The target is 2-amino-4-hydroxy-6-hydroxymethyldihydropteridine pyrophosphokinase from Parvularcula.

Target sequence: MAVTLISLGSNKRNANASPAKIVMLAANSVASLGKNAKLSSLYRSDAWPDPIAPAYVNAVMRLETDFAAEEILSAILAIEAGFSRIRSTDPAKRYAPRTLDLDLLAHGDVRIETAALSLPHPRMAGRGFVLLPLAEIAPEWRHPVTGETAAEMAAACDPSSVTRLPSTG

Starting minibinder sequence: DEEDEEDDDAREQMIYFKAFMEELLERAEKQPDSEKRRRLLRILVRIAKRFMERFKDVDDEEAKELFELFREALKLLR

Modelled complex:
């Protein structure tokens, strides 16, 4: 079993779902990839300066899996595409932007650098919208390259870079 | 009806889960390498087993379609 970290994000509505609902629905599918899944709170990151660009809703999931890293990548790409499939029932919108972004952040201590996959995710250490949710649910997780914990990396972030959203109940 | 809120959530989850399974099946069907294709089908079957116990008692068109997808994947693995 490998500890696997997946980031979830959305800034677009689909037909009947807000970005927050899209992330929650996606989390159910992502949880099916393993055991002991734990989802962070939802966080909002403001997409300034574009006044038309909607804010992102972000979360991180931690789970345990015996799937290989490439298998997890295949599954999350299929989850993303499934959300586009539902949106694309309207032929006029078949080229609309994706409503869901899933990224594989880490898979155990695996280090991969290929055209299709880089693990640990090369940009996670600079992303408050990843690190703050991650530290919420897995503060003791260690980055396999730097040895830093999620808590240590999150402490270096600007805490105002995201806003934790309240639980809906 | 307020009592049906939990059923609406489960049905909505099933719609998105079915779309996920359809994507896995479609990718497997288009995969020319037999070993990679079998890998995708094994992923589909393992994940679908977990989810189908949650929906096995649901008399719903989406649930019937999900069961059909699962059976098709098993046939392709043989």

Nothing here was measured in an experiment: both the structures and the effects on binding are computed predictions.

What happens if the binder's second helix trades one positive side chain for another, with p.Arg50Lys? The mutant ranks about the same, so the starting design remains the current lead. Arginine hydrogen-bonds to the backbone of target Ser32, whereas lysine rests against Ser32 and bonds to the backbone of Gly34. Either donor seems to suit this stretch of backbone.

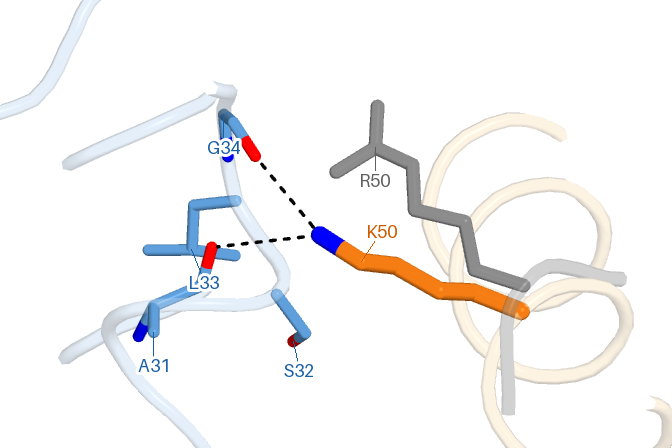
The change p.Arg50Lys, with the old side chain in gray, the new one in orange, and target Ser32 and Gly34 in blue. Here and below, any dashes link polar atoms that lie close in one sampled model; the text goes by what most predictions agree on, which may be fewer bonds.

How does the binder fare with p.Glu22Trp in its first helix, plus p.Arg39Tyr and p.Arg46Val in its second? It ranks worse, and the changes are dropped. The new side chains still touch target Arg85, Glu71 and Phe67, respectively, but their predecessors' salt bridges to Arg85, Glu70 and Asp66 disappear. Lost charge pairing is a plausible cause, though no single change can be blamed.

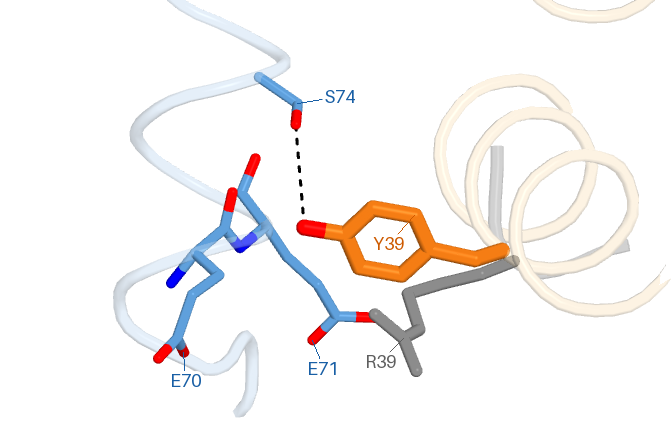
The change p.Arg39Tyr beside target Glu70, Glu71 and Ser74.

What would you expect from p.Lys36Phe, in the second helix? This mutant ranks far better and becomes the current lead. Lysine has no lasting contact with the target, while phenylalanine lies against target Glu70. A glutamate has nonpolar carbons beneath its charged tip, and covering them may explain the gain. Elsewhere, binder Glu23 settles against target Arg85, although contacts with target Asn14 and Asn28 are lost.

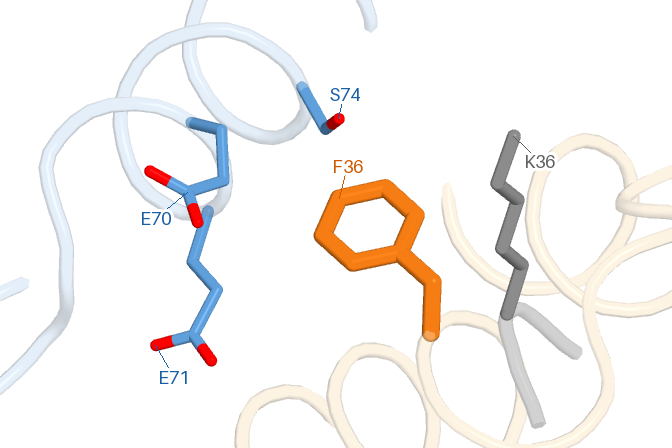
The change p.Lys36Phe near target Glu70, Glu71 and Ser74.

And what of an aromatic ring one turn along, with p.Leu40Tyr? It is expected to reduce affinity sharply and is not kept. Leucine only grazes target Glu71 and Ser74. Tyrosine presses on Ser74, but binder Phe36 loses target Glu70, and binder Arg27 loses target Leu77. The larger ring may be pushing its neighbours out of place.

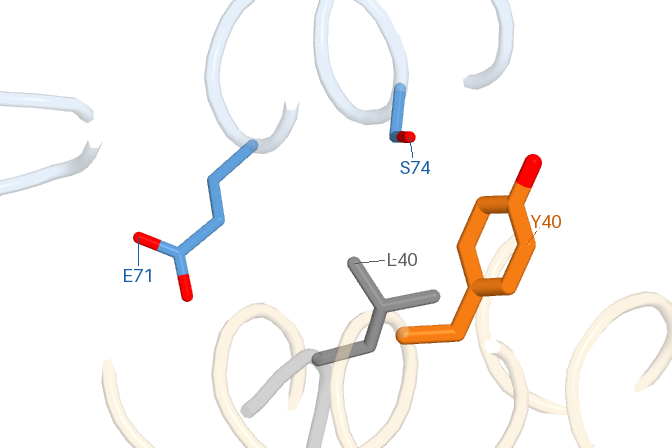
Target Glu71 and Ser74 alongside p.Leu40Tyr.

Suppose position 36 takes a small polar side chain, with p.Phe36Asn: what follows? The mutant ranks far worse, so phenylalanine stays. Asparagine finds no stable partner, the contact with target Glu70 vanishes, and binder Arg39 loses a salt bridge to target Glu71. With both lysine and asparagine well behind, the ring's broad nonpolar face appears to be what matters.

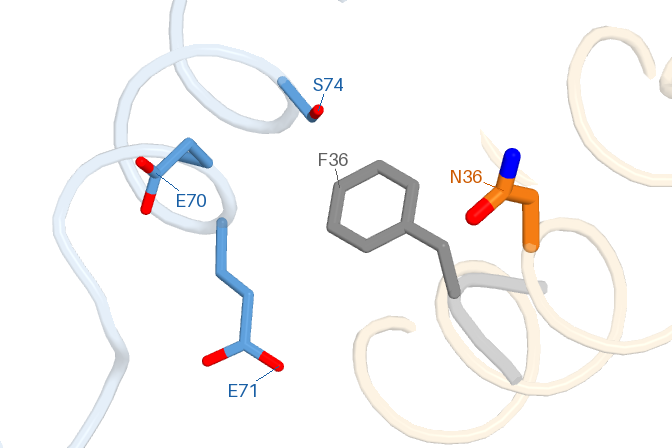
The change p.Phe36Asn with target Glu70, Glu71 and Ser74.

What does p.Tyr16Gly do in the first helix? A large loss of affinity is predicted, and the change is discarded. Tyrosine nestles against a hydrophobic patch of target Leu25, Phe83 and Ile86. The mutant cannot be placed reliably on the target, so its contacts are unknown. Glycine has no side chain to cover that patch and may also loosen the helix.

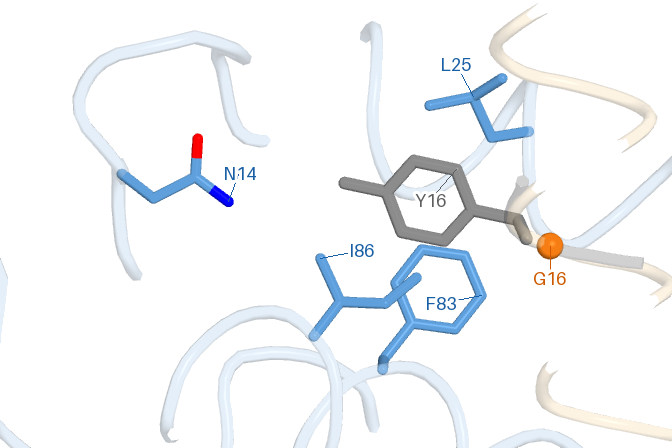
The p.Tyr16Gly mutant laid onto the earlier design's pose, with target Asn14, Leu25, Phe83 and Ile86.

Where does p.Ala19Leu, a turn further along, leave the binder? It ranks about level with the current lead, which keeps alanine. Alanine touches target Gly82 and Ile86, while leucine touches Gly82 and Arg85. Binder Tyr16 regains a hydrogen bond to target Asn14, but binder Glu26 loses its salt bridge to Arg85, so gains and losses may cancel.

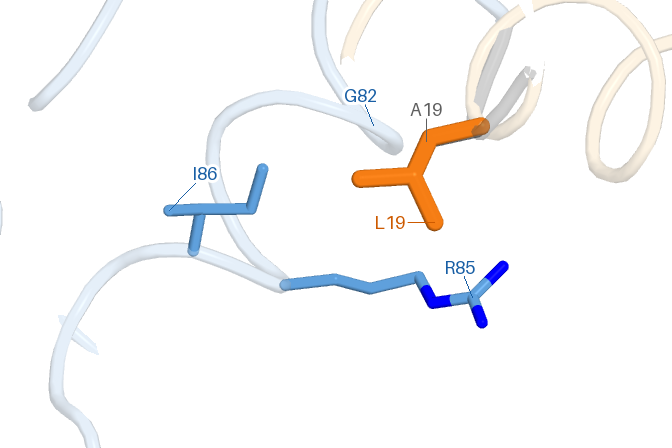
The change p.Ala19Leu beside target Gly82, Arg85 and Ile86.

How does the second helix respond to p.Arg39Thr? The mutant ranks far worse and is set aside. In the current lead, arginine both leans on target Glu71 and forms a salt bridge with it. The short, neutral threonine preserves only the touch, which suggests that charge pairing is the valuable part.

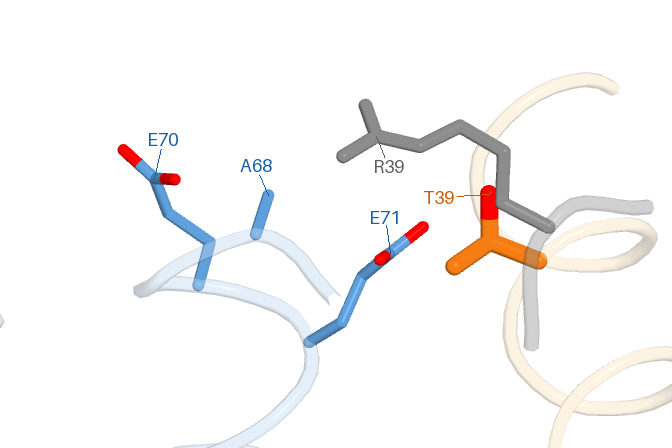
The change p.Arg39Thr near target Ala68, Glu70 and Glu71.

What is your guess for p.Glu23Tyr, in the first helix? Affinity is expected to fall steeply, so glutamate stays. It fits against target Ala78, Ala81 and Arg85 and pairs with that arginine's charge. No dependable bound arrangement emerges for the mutant. Tyrosine removes the charge and adds bulk, and either could be responsible.

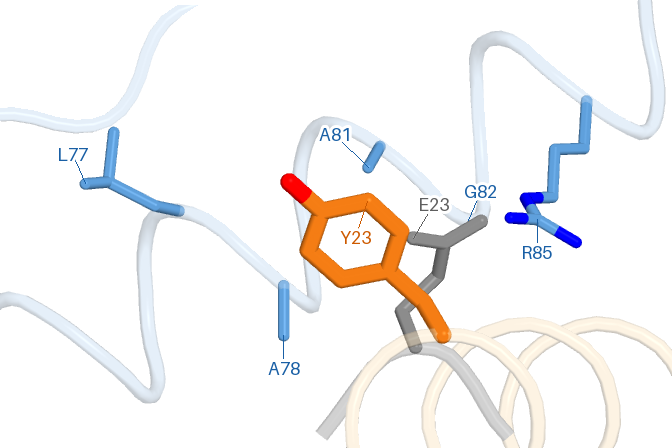
The p.Glu23Tyr mutant laid onto the earlier design's pose, with target Ala78, Ala81 and Arg85.

What comes of exchanging hydrophobic residues in the second helix, with p.Ile43Met? The mutant ranks better and takes over as the current lead. Methionine keeps isoleucine's contacts with target Phe67 and Glu71 and also reaches Ala75. Binder Leu40 now meets Glu71, while binder Ile47 leaves target Leu33. A longer, unbranched chain probably follows this surface more closely.

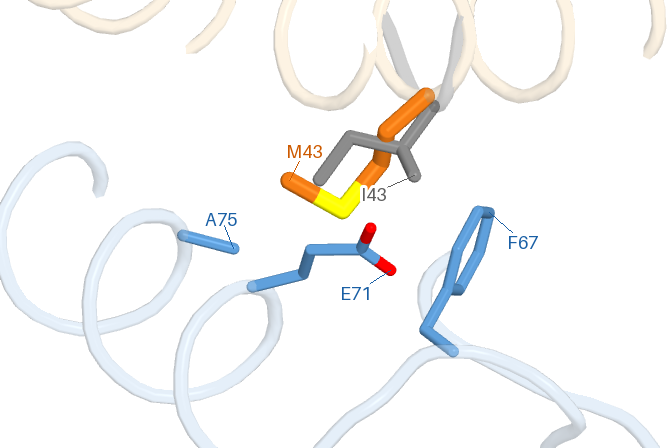
The change p.Ile43Met among target Phe67, Glu71 and Ala75.

How does p.Phe17Asn, in the first helix, compare? Predicted affinity is essentially unchanged, and the current lead stands. Phenylalanine only brushes target Ser29 and Ser32, whereas asparagine hydrogen-bonds to Asn28 and Ser29. Binder Gln13 also bonds to Asn28 and binder Phe51 meets Ser32, but binder Phe20 loses Ser29. The new hydrogen bonds may do little more than replace bonds to water.

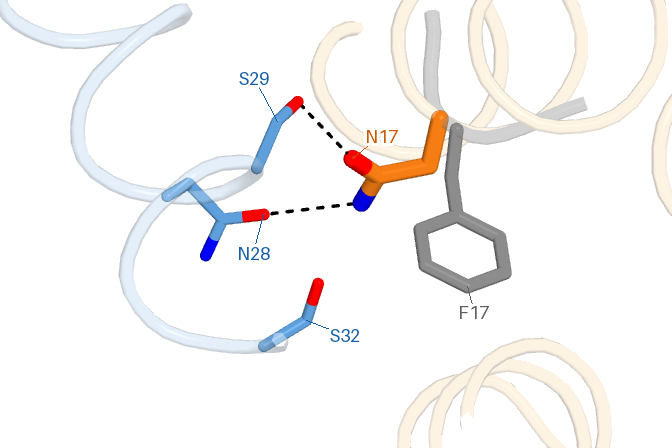
Target Asn28, Ser29 and Ser32 around p.Phe17Asn.

What if p.Phe17Asn comes together with p.Ala19Gly and p.Arg50Lys? The combination is expected to enhance affinity, and all three changes enter the current lead. Binder Asn17 again bonds to target Asn28 and Ser29. Binder Gly19 gives up target Ile86 and scarcely reaches Gly82, while binder Lys50 bonds to the backbone of target Ser32 without the Gly34 bond that arginine makes by this stage. Binder Tyr16 also recovers its bond to target Asn14. The changes at 17 and 50 were each neutral alone, and glycine at 19 is untested alone, so the credit belongs to the set.

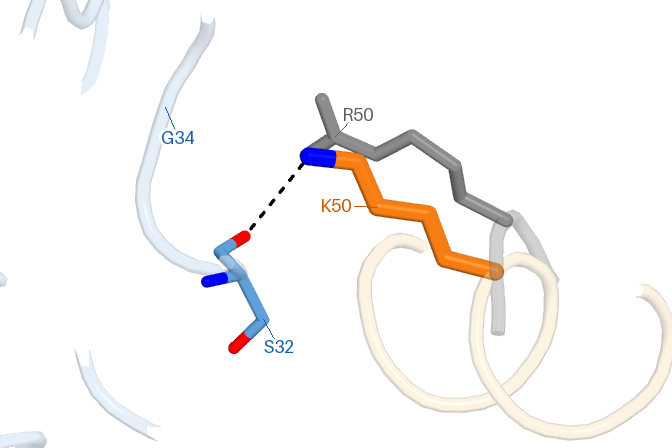
The change p.Arg50Lys beside target Ser32 and Gly34.

Does moving a side-chain branch matter, as with p.Ile47Leu in the second helix? The ranking hardly moves, and isoleucine is retained. It sits at the edge of contact with target Ser32, Leu33 and Phe67. Leucine rests more firmly on Ser32, and binder Gln13 gains contact with target Leu25, yet these additions bring no evident advantage.

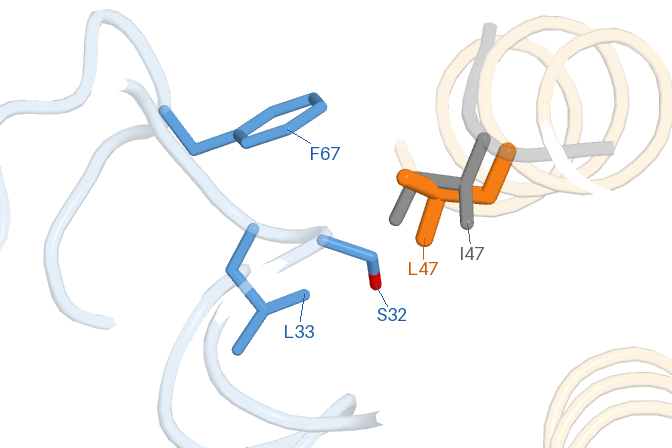
The change p.Ile47Leu near target Ser32, Leu33 and Phe67.

What does reversing a charge with p.Arg39Glu bring? The mutant ranks far worse and is not adopted. Glutamate still touches target Glu71, but the salt bridge gives way to neighbouring negative charges, which probably repel. Binder Leu40 also loses its hold on target Glu71 and Ser74.

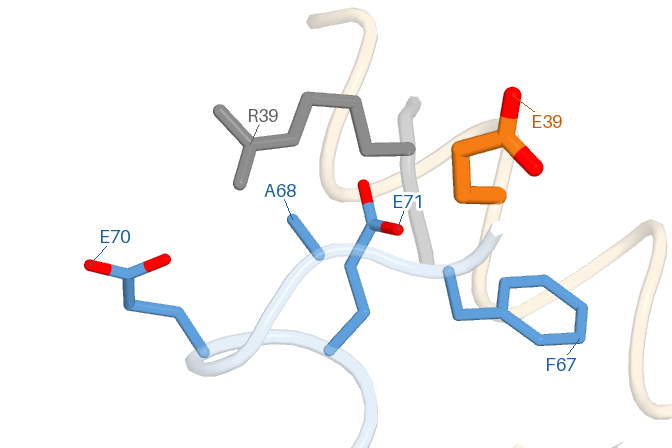
The change p.Arg39Glu with target Phe67, Glu70 and Glu71.

And a neutral amide at the same place, with p.Arg39Gln? It is expected to reduce affinity, so arginine remains. Glutamine lies against target Glu71 without forming a salt bridge. Its penalty is milder than glutamate's, consistent with losing an attraction without adding a repulsion.

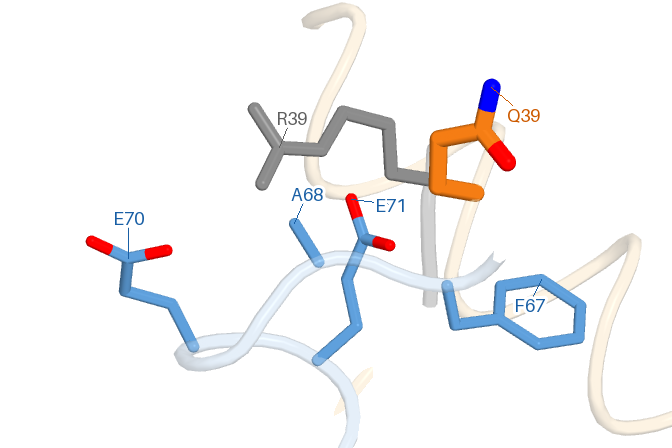
Target Phe67, Glu70 and Glu71 beside p.Arg39Gln.

How do p.Gln13Glu and p.Tyr16Gly in the first helix play out alongside p.Lys64Gly in the third? The mutant ranks worse, and none is carried forward. Binder Glu13 keeps glutamine's hydrogen bond to target Asn28, and position 64 has no lasting target contact either way. Binder Gly16 loses target Asn14, Leu25 and Phe83, making it the likeliest cause given its earlier result alone. The contacts do not explain why the penalty is smaller this time.

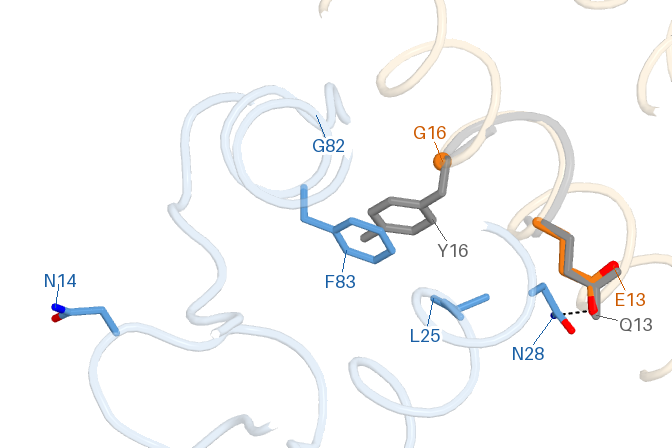
The changes p.Tyr16Gly and p.Gln13Glu with target Asn14, Leu25, Asn28 and Phe83.

What would you predict for p.Lys18Trp, in the first helix? Lower affinity is expected, and lysine stays. Lysine has no regular partner on the target, while tryptophan lies against target Arg87. Binder Gln13 meanwhile loses its hydrogen bond to target Asn28. That loss may contribute, but the contacts give no clear explanation.

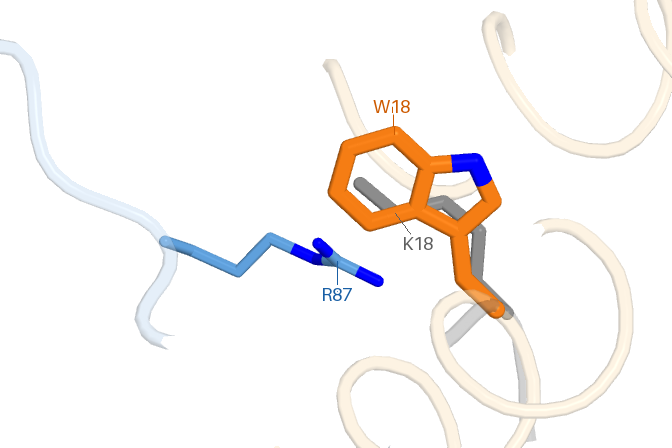
The change p.Lys18Trp next to target Arg87.

What difference does an added hydroxyl make, with p.Phe55Tyr in the second helix? The mutant ranks much like the current lead, which is left as it is. Both rings only skim target Asn28, and the hydroxyl picks up no new interaction with the target.

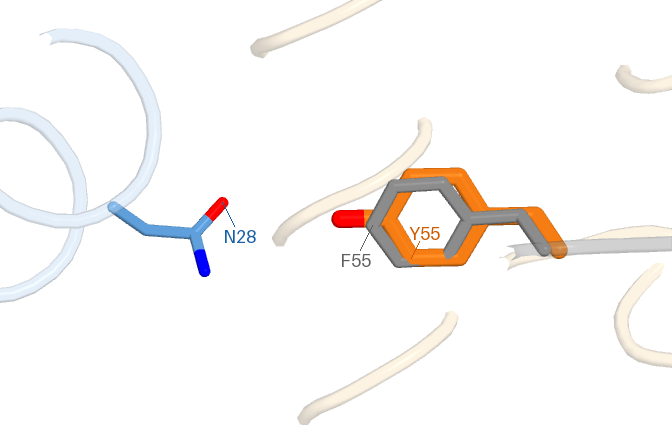
The change p.Phe55Tyr next to target Asn28.

The best design overall carries p.Phe17Asn, p.Ala19Gly, p.Lys36Phe, p.Ile43Met and p.Arg50Lys. It ranks far better than the start, and its interface is predicted with confidence.

Final sequence: DEEDEEDDDAREQMIYNKGFMEELLERAEKQPDSEFRRRLLRMLVRIAKKFMERFKDVDDEEAKELFELFREALKLLR

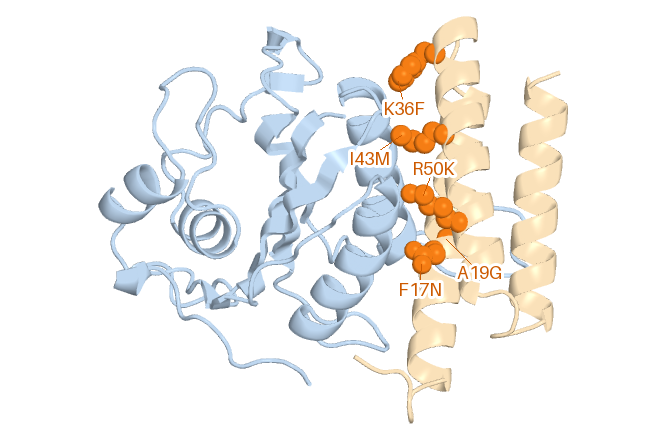
The whole final complex, with the target in pale blue, the binder in pale orange, and side chains that differ from the start as orange spheres.

So what does this target want from a binder? Along the first helix, the predictions favor an aromatic Tyr16 over target Leu25 and Phe83, and an acidic Glu23 paired with target Arg85. Binder Glu22 and Glu26 share that arginine, and binder Phe20 covers target Leu33, Ala75, Ala78 and Ile79, though none of these three is tested alone. Along the second helix, the predictions favor an aromatic Phe36 against target Glu70 and Glu71, a positive Arg39 paired with Glu71, and a flexible, hydrophobic Met43 reaching target Phe67 and Ala75. Binder Asn17, Gly19 and Lys50 are supported only as a group.

The predictions argue against stripping the ring from binder position 16 or 36, neutralizing or reversing the charge at 39, and placing tyrosine at 23 or 40 or tryptophan at 18.